Interviewer: The starting design is a nanobody against a copper-binding protein from Piscinibacter, or possibly one domain of it.

The target sequence is: MKRRLLLQSLGTAVAATAMSAGMAEPLPSDPLRGEIVKIDPERGTVELQHEPIPYLRLPGKRTVFRYHHPTVVLRVKAGDRVIFRADRFDGALVVTGPMIPLPR

The starting binder is: QVQLQESGGGLVQAGGSLRLSCTYSGQGVIVYGVGWFRQAPGKERETVATINLFVGSTQYADAVKGRFTISRDNAKDTVYLEMNSLKPEDTAVYYCASESFDLRAGPSYNWGQGTQVTVSS

Co-folded model of the target and the binder:
Amino acid sequence: MKRRLLLQSLGTAVAATAMSAGMAEPLPSDPLRGEIVKIDPERGTVELQHEPIPYLRLPGKRTVFRYHHPTVVLRVKAGDRVIFRADRFDGALVVTGPMIPLPR
Amino acid sequence: QVQLQESGGGLVQAGGSLRLSCTYSGQGVIVYGVGWFRQAPGKERETVATINLFVGSTQYADAVKGRFTISRDNAKDTVYLEMNSLKPEDTAVYYCASESFDLRAGPSYNWGQGTQVTVSS
């Protein structure tokens, strides 16, 4: 069973940490870590040096990802270490949510 | 913060269909993920279906694949869950939840109040 993160402050809910056995994923996937090498806003791409991502069949290397929304790169720049989420969509590697800069 | 309003729950006979709606709103936020979750009496809440609003990708729990469809209407800030071939074991409170990015405060997760779906045999 895959777990999901729930806000405990609302007094509702179940915090579910992911189990992997084919149950539905939490809304966000597990976060990935990387460093931004280059952002190309005109092409809608970001090049990341990242940890291995087995579910995308990517070794730890530099990979160019697409993004479909400008918010993805809104608070980040080249050289930043980031948390991000990515998936394969229509044969392309895509960053699927806003990237979050890691503290120094 | 994001507010979510579910609607469309009710009582339906087995084999029937329902469509749930989740309308989301909020100042200064971008909603980029929405999901439907359910909780039956005495059970843990579980993910039913999710949609990524940036790319349109979807995921489904195995128990609902082929019967349920999640979709979106970005012009109306609404996500839908079409539920077909309903079974008594689909009876639960269904919750909409969002993943959003506040331009000032960063990521957040928000839940709706839930809507009851009851499937009679």

How does it sit?

Designer: Every structure and outcome here comes from prediction, and none from measurement. Numbering runs sequentially along each chain, without an antibody scheme.

In the binder's CDR2 loop, N52 hydrogen-bonds to the backbone of target T96, F54 lies against target H69, V72 and G97, and V55 and S57 meet target F89. In CDR1, Y32 covers target G97 and P98. In CDR3, E99 forms a salt bridge with target R85, while F101 and P107 gather around target I100. Framework residue F37 touches target L27.

Interviewer: What happens with the binder swaps F101V and A105P?

Designer: F101 rests against target R75, P98 and I100, and A105 grazes R75. Computed binding goes down relative to the parent, meaning the best design so far. The variant has no reliable placement. Valine may leave a gap, or proline may bend the loop unfavorably.

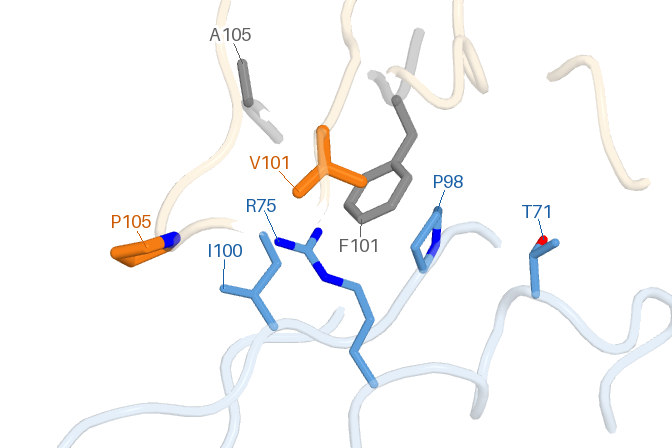
Binder swaps F101V and A105P near target T71, R75, P98 and I100, with old side chains gray, new ones orange and target residues blue. Throughout, dashed lines are the polar contacts of just the one model drawn; a bond that most other predictions lack is treated as absent in the text.

Interviewer: How about N52H with Y109I?

Designer: N52 supplies the hydrogen bond to target T96, while Y109 has no consistent partner. Predicted binding is weaker, and the new contacts are uncertain. Histidine can form hydrogen bonds, but its ring may not fit where the small amide does.

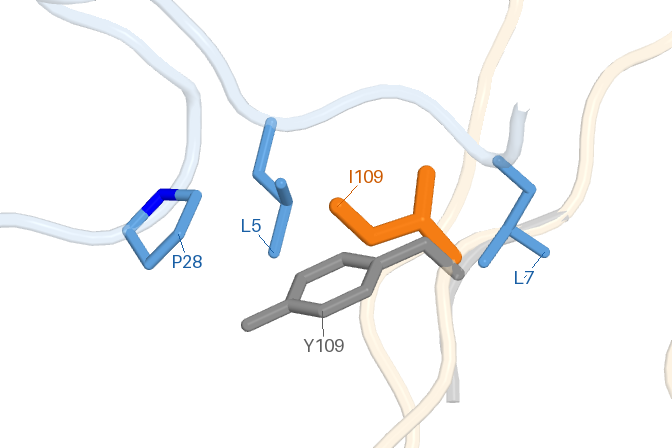
Binder swap Y109I near target L5, L7 and P28, with the variant laid onto the parent's pose.

Interviewer: And N52Y with Y109L, at the same positions?

Designer: Again, the only steady contact at stake is with target T96. This pair comes out behind in the prediction, with no dependable pose. Tyrosine's hydroxyl probably sits too far out to replace the amide, though the leucine could also contribute.

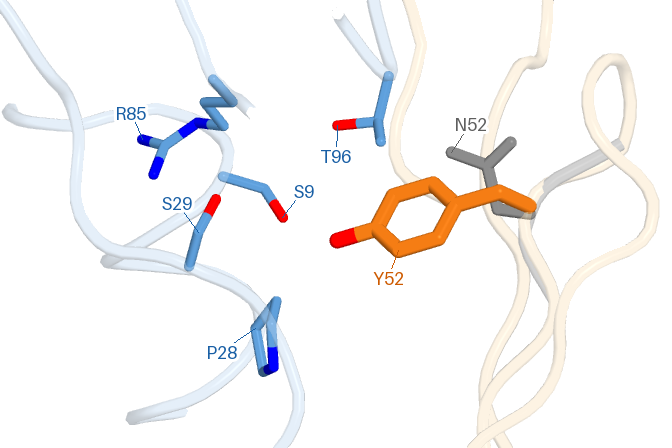
Binder swap N52Y with target S9, P28, S29, R85 and T96.

Interviewer: What do V55I and Y109V do?

Designer: V55 touches target H68 and F89, and Y109 holds nothing steadily. Computed binding stays about level, so the parent remains. In a shifted pose, I55 keeps both partners, V109 meets target L6, and binder F54 reaches target T71. The aromatic patch seems to accept a slightly larger branched side chain, but added contacts need not bring a gain.

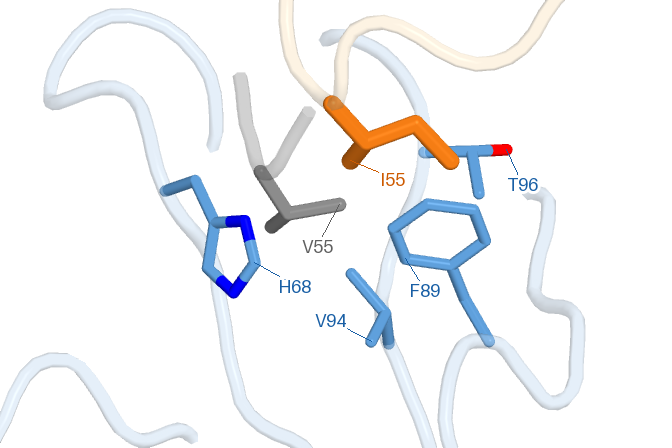
Binder swap V55I beside target H68, F89, V94 and T96.

Interviewer: What about G56Y and R104D?

Designer: G56 has no regular contact, and R104 only brushes target R75. The prediction is essentially unchanged, and neither swap is kept. Neither new residue engages the target steadily, and binder V55 loses target H68 as the pose moves. An aspartate might be expected to attract R75, but no salt bridge appears.

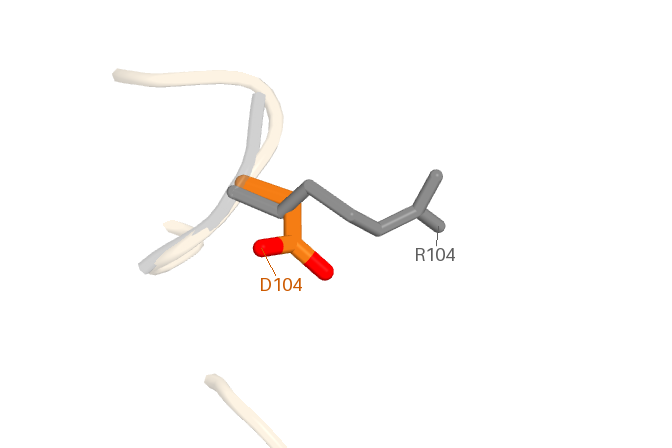
Binder swap R104D, with the parent laid onto the new pose and no target residue close enough to draw.

Interviewer: How does the trial of E99T and A105Y go?

Designer: E99 pairs with target R85 and leans on target L27, while A105 skims target R75. The change is expected to hurt. No clear pose emerges, but threonine is short and neutral and cannot make the salt bridge. That is a plausible cause, as is the added bulk of tyrosine.

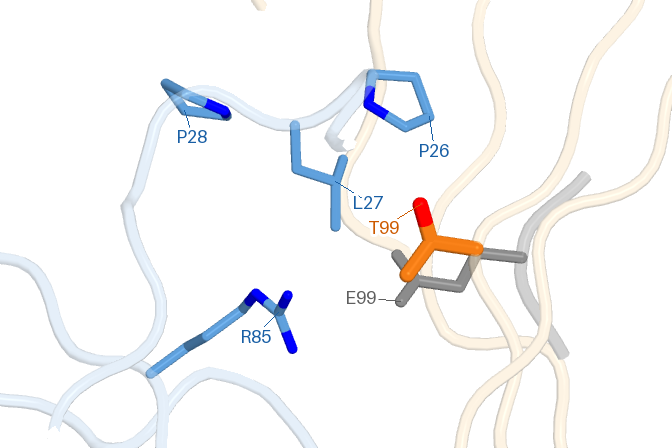
Binder swap E99T among target P26, L27, P28 and R85.

Interviewer: Suppose F54N, V55L, S98T and Y109R come together?

Designer: F54 covers target H69, V72 and G97, and V55 meets target H68 and F89. S98 just reaches target L27, and Y109 has no stable contact. Predicted binding is weaker, with the placement unresolved. Trading a broad nonpolar ring for a small polar amide is a likely cost, but this trial cannot separate the swaps.

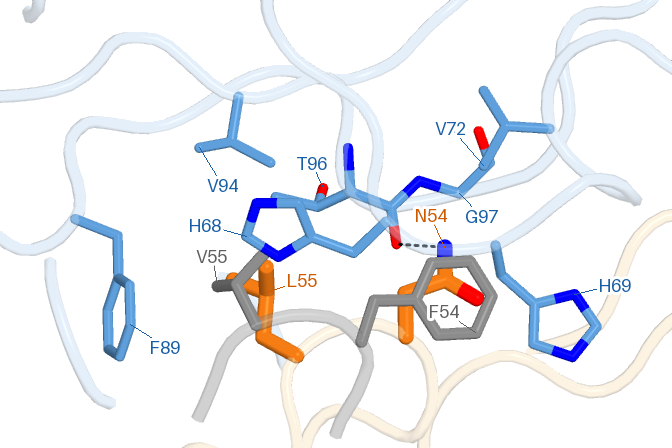
Binder swaps F54N and V55L with target H68, H69, V72, F89 and G97.

Interviewer: And F101W, L103R, A105G and Y109V?

Designer: F101 contacts target R75, P98 and I100. L103 grazes target L74 and R75, A105 grazes R75, and Y109 lacks a partner. Computed binding goes down, and no trustworthy contacts can be read. Tryptophan may be too large, arginine may repel target R75, or glycine may loosen the loop.

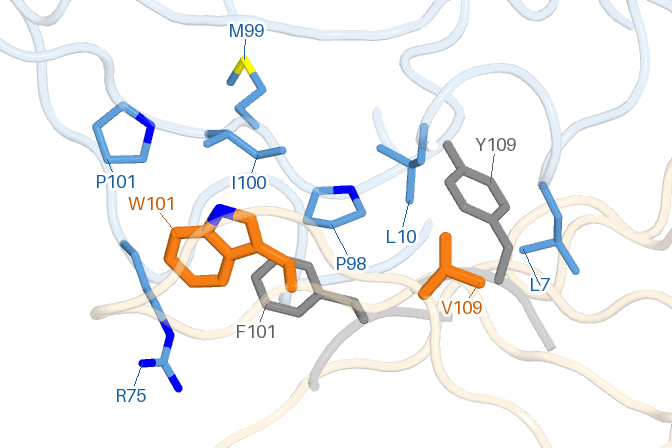
Binder swaps F101W and Y109V with target L7, L10, R75, P98 and I100.

Interviewer: What comes of I30V, R104N, P107L and Y109V?

Designer: I30 lightly touches target H69 and T71, R104 brushes target R75, P107 sits against target I100, and Y109 has no firm contact. The variant ties with the parent in the prediction and is set aside. L107 reaches target P98 as well as I100, but the pose shifts and binder V55 loses target H68. Those changes may offset each other.

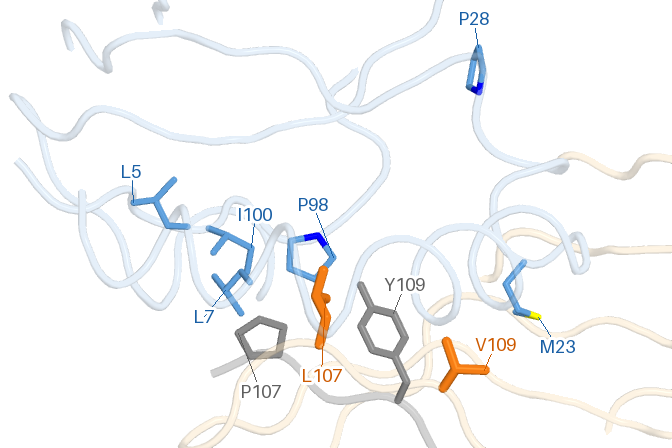
Binder swaps Y109V and P107L with target L5, L7, P28, P98 and I100.

Interviewer: What does N52L do by itself?

Designer: It replaces the amide bonded to the target's T96 backbone. The design comes out behind in the prediction, without a settled pose. Leucine is close to asparagine in size, but its side chain cannot hydrogen-bond. Together with the histidine and tyrosine trials, this suggests the position needs both compactness and polarity.

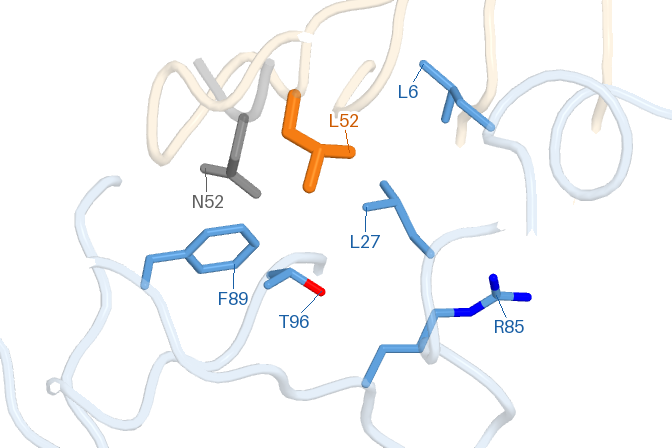
Binder swap N52L with target L6, L27, R85, F89 and T96.

Interviewer: How about G35I, E99W, L103Y and P107V?

Designer: G35 skims target L27, and E99 touches it while pairing with target R85. L103 brushes target L74 and R75, and P107 meets target I100. These swaps are expected to hurt, and the binder's position becomes uncertain. As with E99T, the charge facing R85 is removed, although crowding from the larger side chains could matter too.

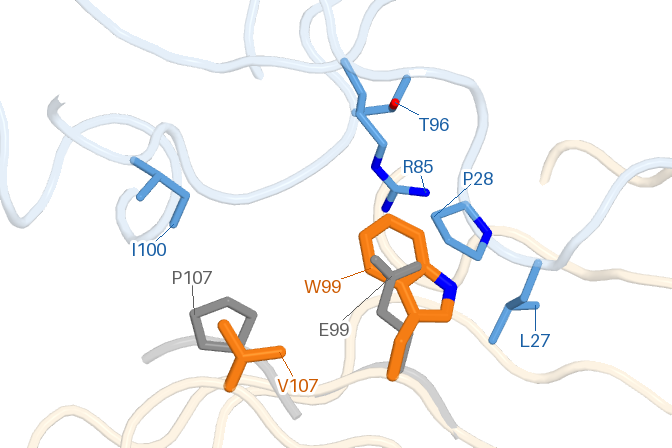
Binder swaps E99W and P107V near target L27, R85, T96 and I100, with the variant laid onto the parent's pose.

Interviewer: What does I30T do by itself?

Designer: I30 makes only glancing contact with target H69 and T71. Computed binding goes up, and this becomes the parent. The pose adjusts, and T30 both nestles against T71 and hydrogen-bonds to it. Threonine keeps isoleucine's branched shape while adding a hydroxyl, which probably suits this polar partner. As the only swap, it gets the credit.

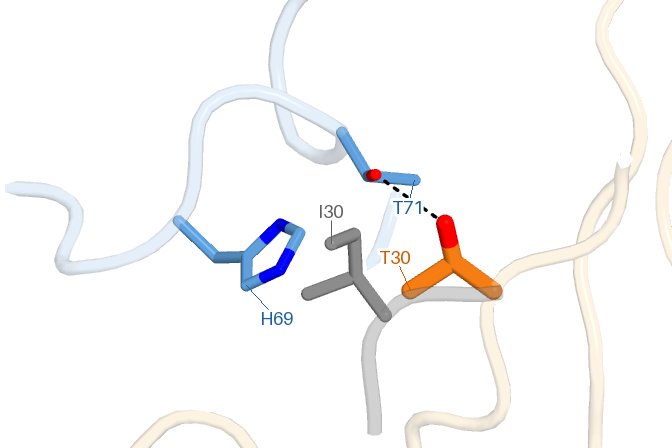
Binder swap I30T beside target H69 and T71.

Interviewer: On that parent, what about Y32W and L103M?

Designer: Y32 now touches target P98, while L103 lies against target L74 and has a backbone hydrogen bond with target R75. Predicted binding is about the same, so the parent stays. In the altered pose, W32 spreads across target R85, G97 and P98, and M103 keeps L74 but lacks the hydrogen bond. The wider ring's gain may be cancelled by that loss.

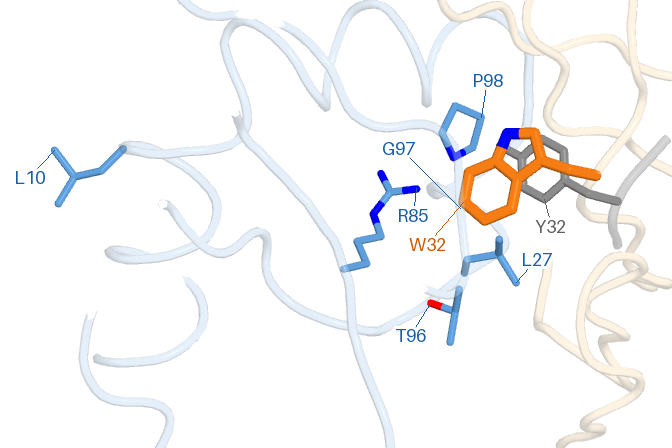
Binder swap Y32W with target R85, T96, G97 and P98.

Interviewer: And Y32W with F101L, R104N and A105T?

Designer: Y32 meets target P98, and F101 contacts target T71, R75, P98 and I100. R104 and A105 only graze R75. This set comes out ahead in the prediction, and all four swaps join I30T in the parent.

With the pose shifted, W32 again spans target R85, G97 and P98. L101 trades target I100 for L74, N104 makes a backbone hydrogen bond with target R75, and T105 stays peripheral. Leucine may fit where valine is too short and tryptophan too bulky. Still, Y32W and R104N each appear in a level trial, so the benefit may depend on the combination.

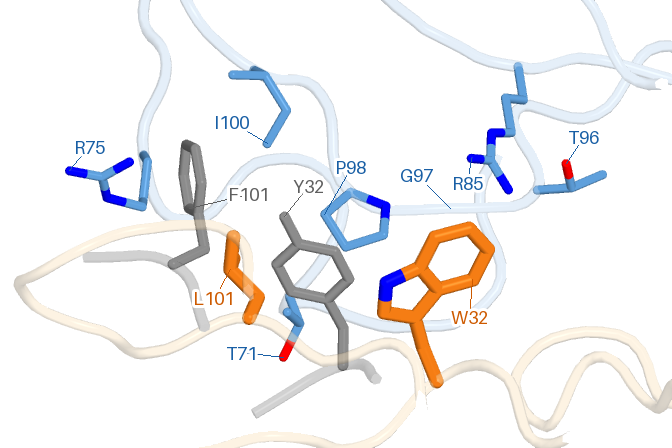
Binder swaps F101L and Y32W with target T71, R75, R85, G97, P98 and I100.

Interviewer: What happens with W32D and P107W?

Designer: W32 covers target R85, G97 and P98, and P107 rests on target I100. Predicted binding is far weaker, and no convincing pose forms. Aspartate could in principle pair with R85, but it gives up the broad ring surface. Tryptophan at binder position 107 may also crowd I100, so the blame cannot be assigned.

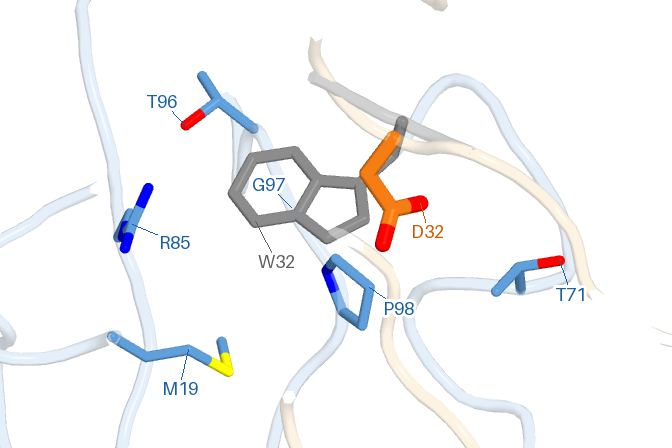
Binder swap W32D near target R85, T96, G97 and P98, with the variant laid onto the parent's pose.

Interviewer: How do G33K and L103M fare?

Designer: G33 has no lasting contact, and L103 lies against target L74. The pair is expected to help, and both are carried forward. The pose moves, K33 just reaches target L27, and M103 exchanges the L74 contact for a backbone hydrogen bond with target R75. The contacts do not explain the gain well, since that bond disappears in the earlier trial containing L103M. Either swap could be repositioning the loops.

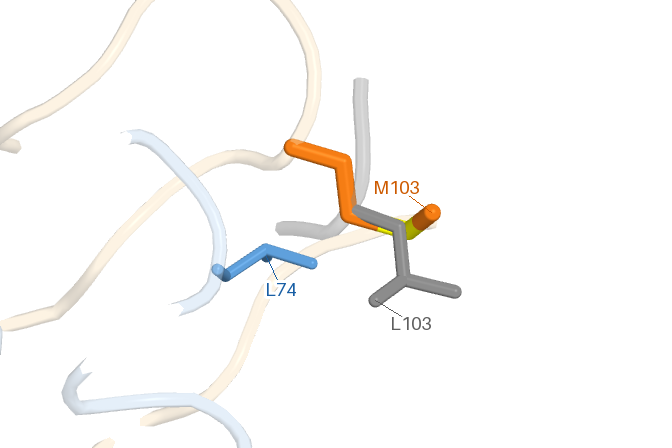
Binder swap L103M beside target L74.

Interviewer: What about G106Y?

Designer: G106 makes faint contact with target R75. Computed binding goes down sharply, so the parent stands. Y106 reaches target I100 and binder D102 gains a backbone hydrogen bond with R75, but in the shifted pose binder L101 loses target T71 and L74, and binder N104 loses its bond with R75. Glycine probably permits a loop shape that tyrosine disrupts.

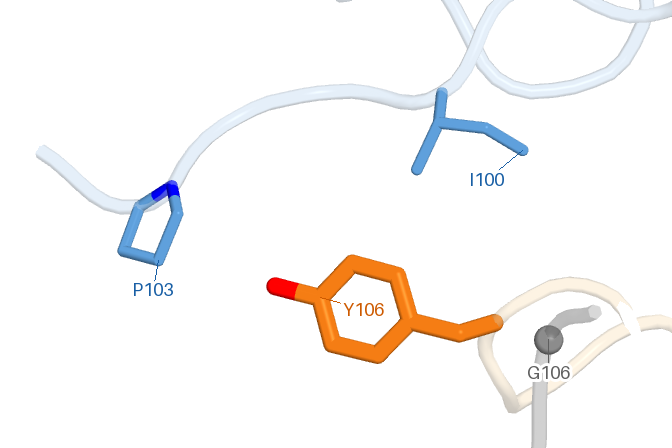
Binder swap G106Y near target I100 and P103, with the parent laid onto the new pose.

Interviewer: Which design is best overall?

Designer: The one carrying I30T, Y32W, G33K, F101L, L103M, R104N and A105T. Its predicted binding is far stronger than the starting design's, with moderate confidence in the modelled interface.

Its sequence is: QVQLQESGGGLVQAGGSLRLSCTYSGQGVTVWKVGWFRQAPGKERETVATINLFVGSTQYADAVKGRFTISRDNAKDTVYLEMNSLKPEDTAVYYCASESLDMNTGPSYNWGQGTQVTVSS

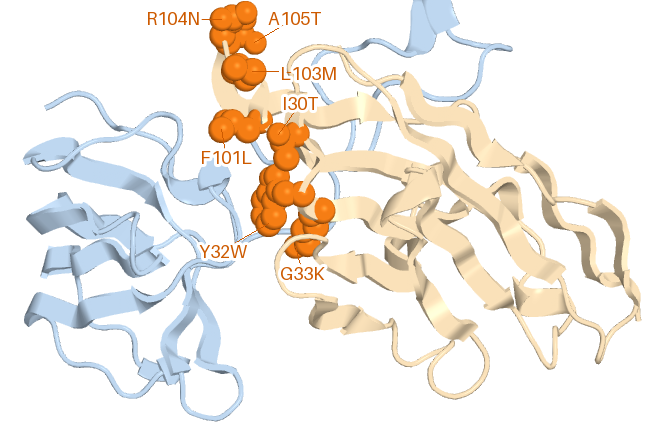
The whole final complex, with the target pale blue, the binder pale orange and side chains that differ from the start as orange spheres.

Interviewer: So what does this target want from a binder?

Designer: The predictions favor nonpolar coverage held in place by well-positioned polar groups. Single swaps give the clearest evidence: on the binder, threonine at 30 for target T71, asparagine at 52 for the target's T96 backbone, and glycine at 106, apparently for loop shape.

Grouped swaps suggest the rest. They favor a broad ring at binder 32 over target R85 and T96 through P98, phenylalanine at 54 against target H69, T71 and V72, and a branched nonpolar residue at 55 beside target H68 and F89. In CDR3, they favor glutamate at 99 for target R85, leucine at 101 between target L74 and P98, and a modest nonpolar residue at 107 for target I100. Binder M103 and N104 add backbone hydrogen bonds with target R75. Binder S57 touches target F89 and framework W111 hydrogen-bonds to target Q8, though no trial tests either.

The predictions argue against bulky or nonpolar replacements at binder 52, small polar residues in place of the rings at 32 and 54, removing the charge at 99, and a large side chain at 106 that gains a contact at its neighbors' expense.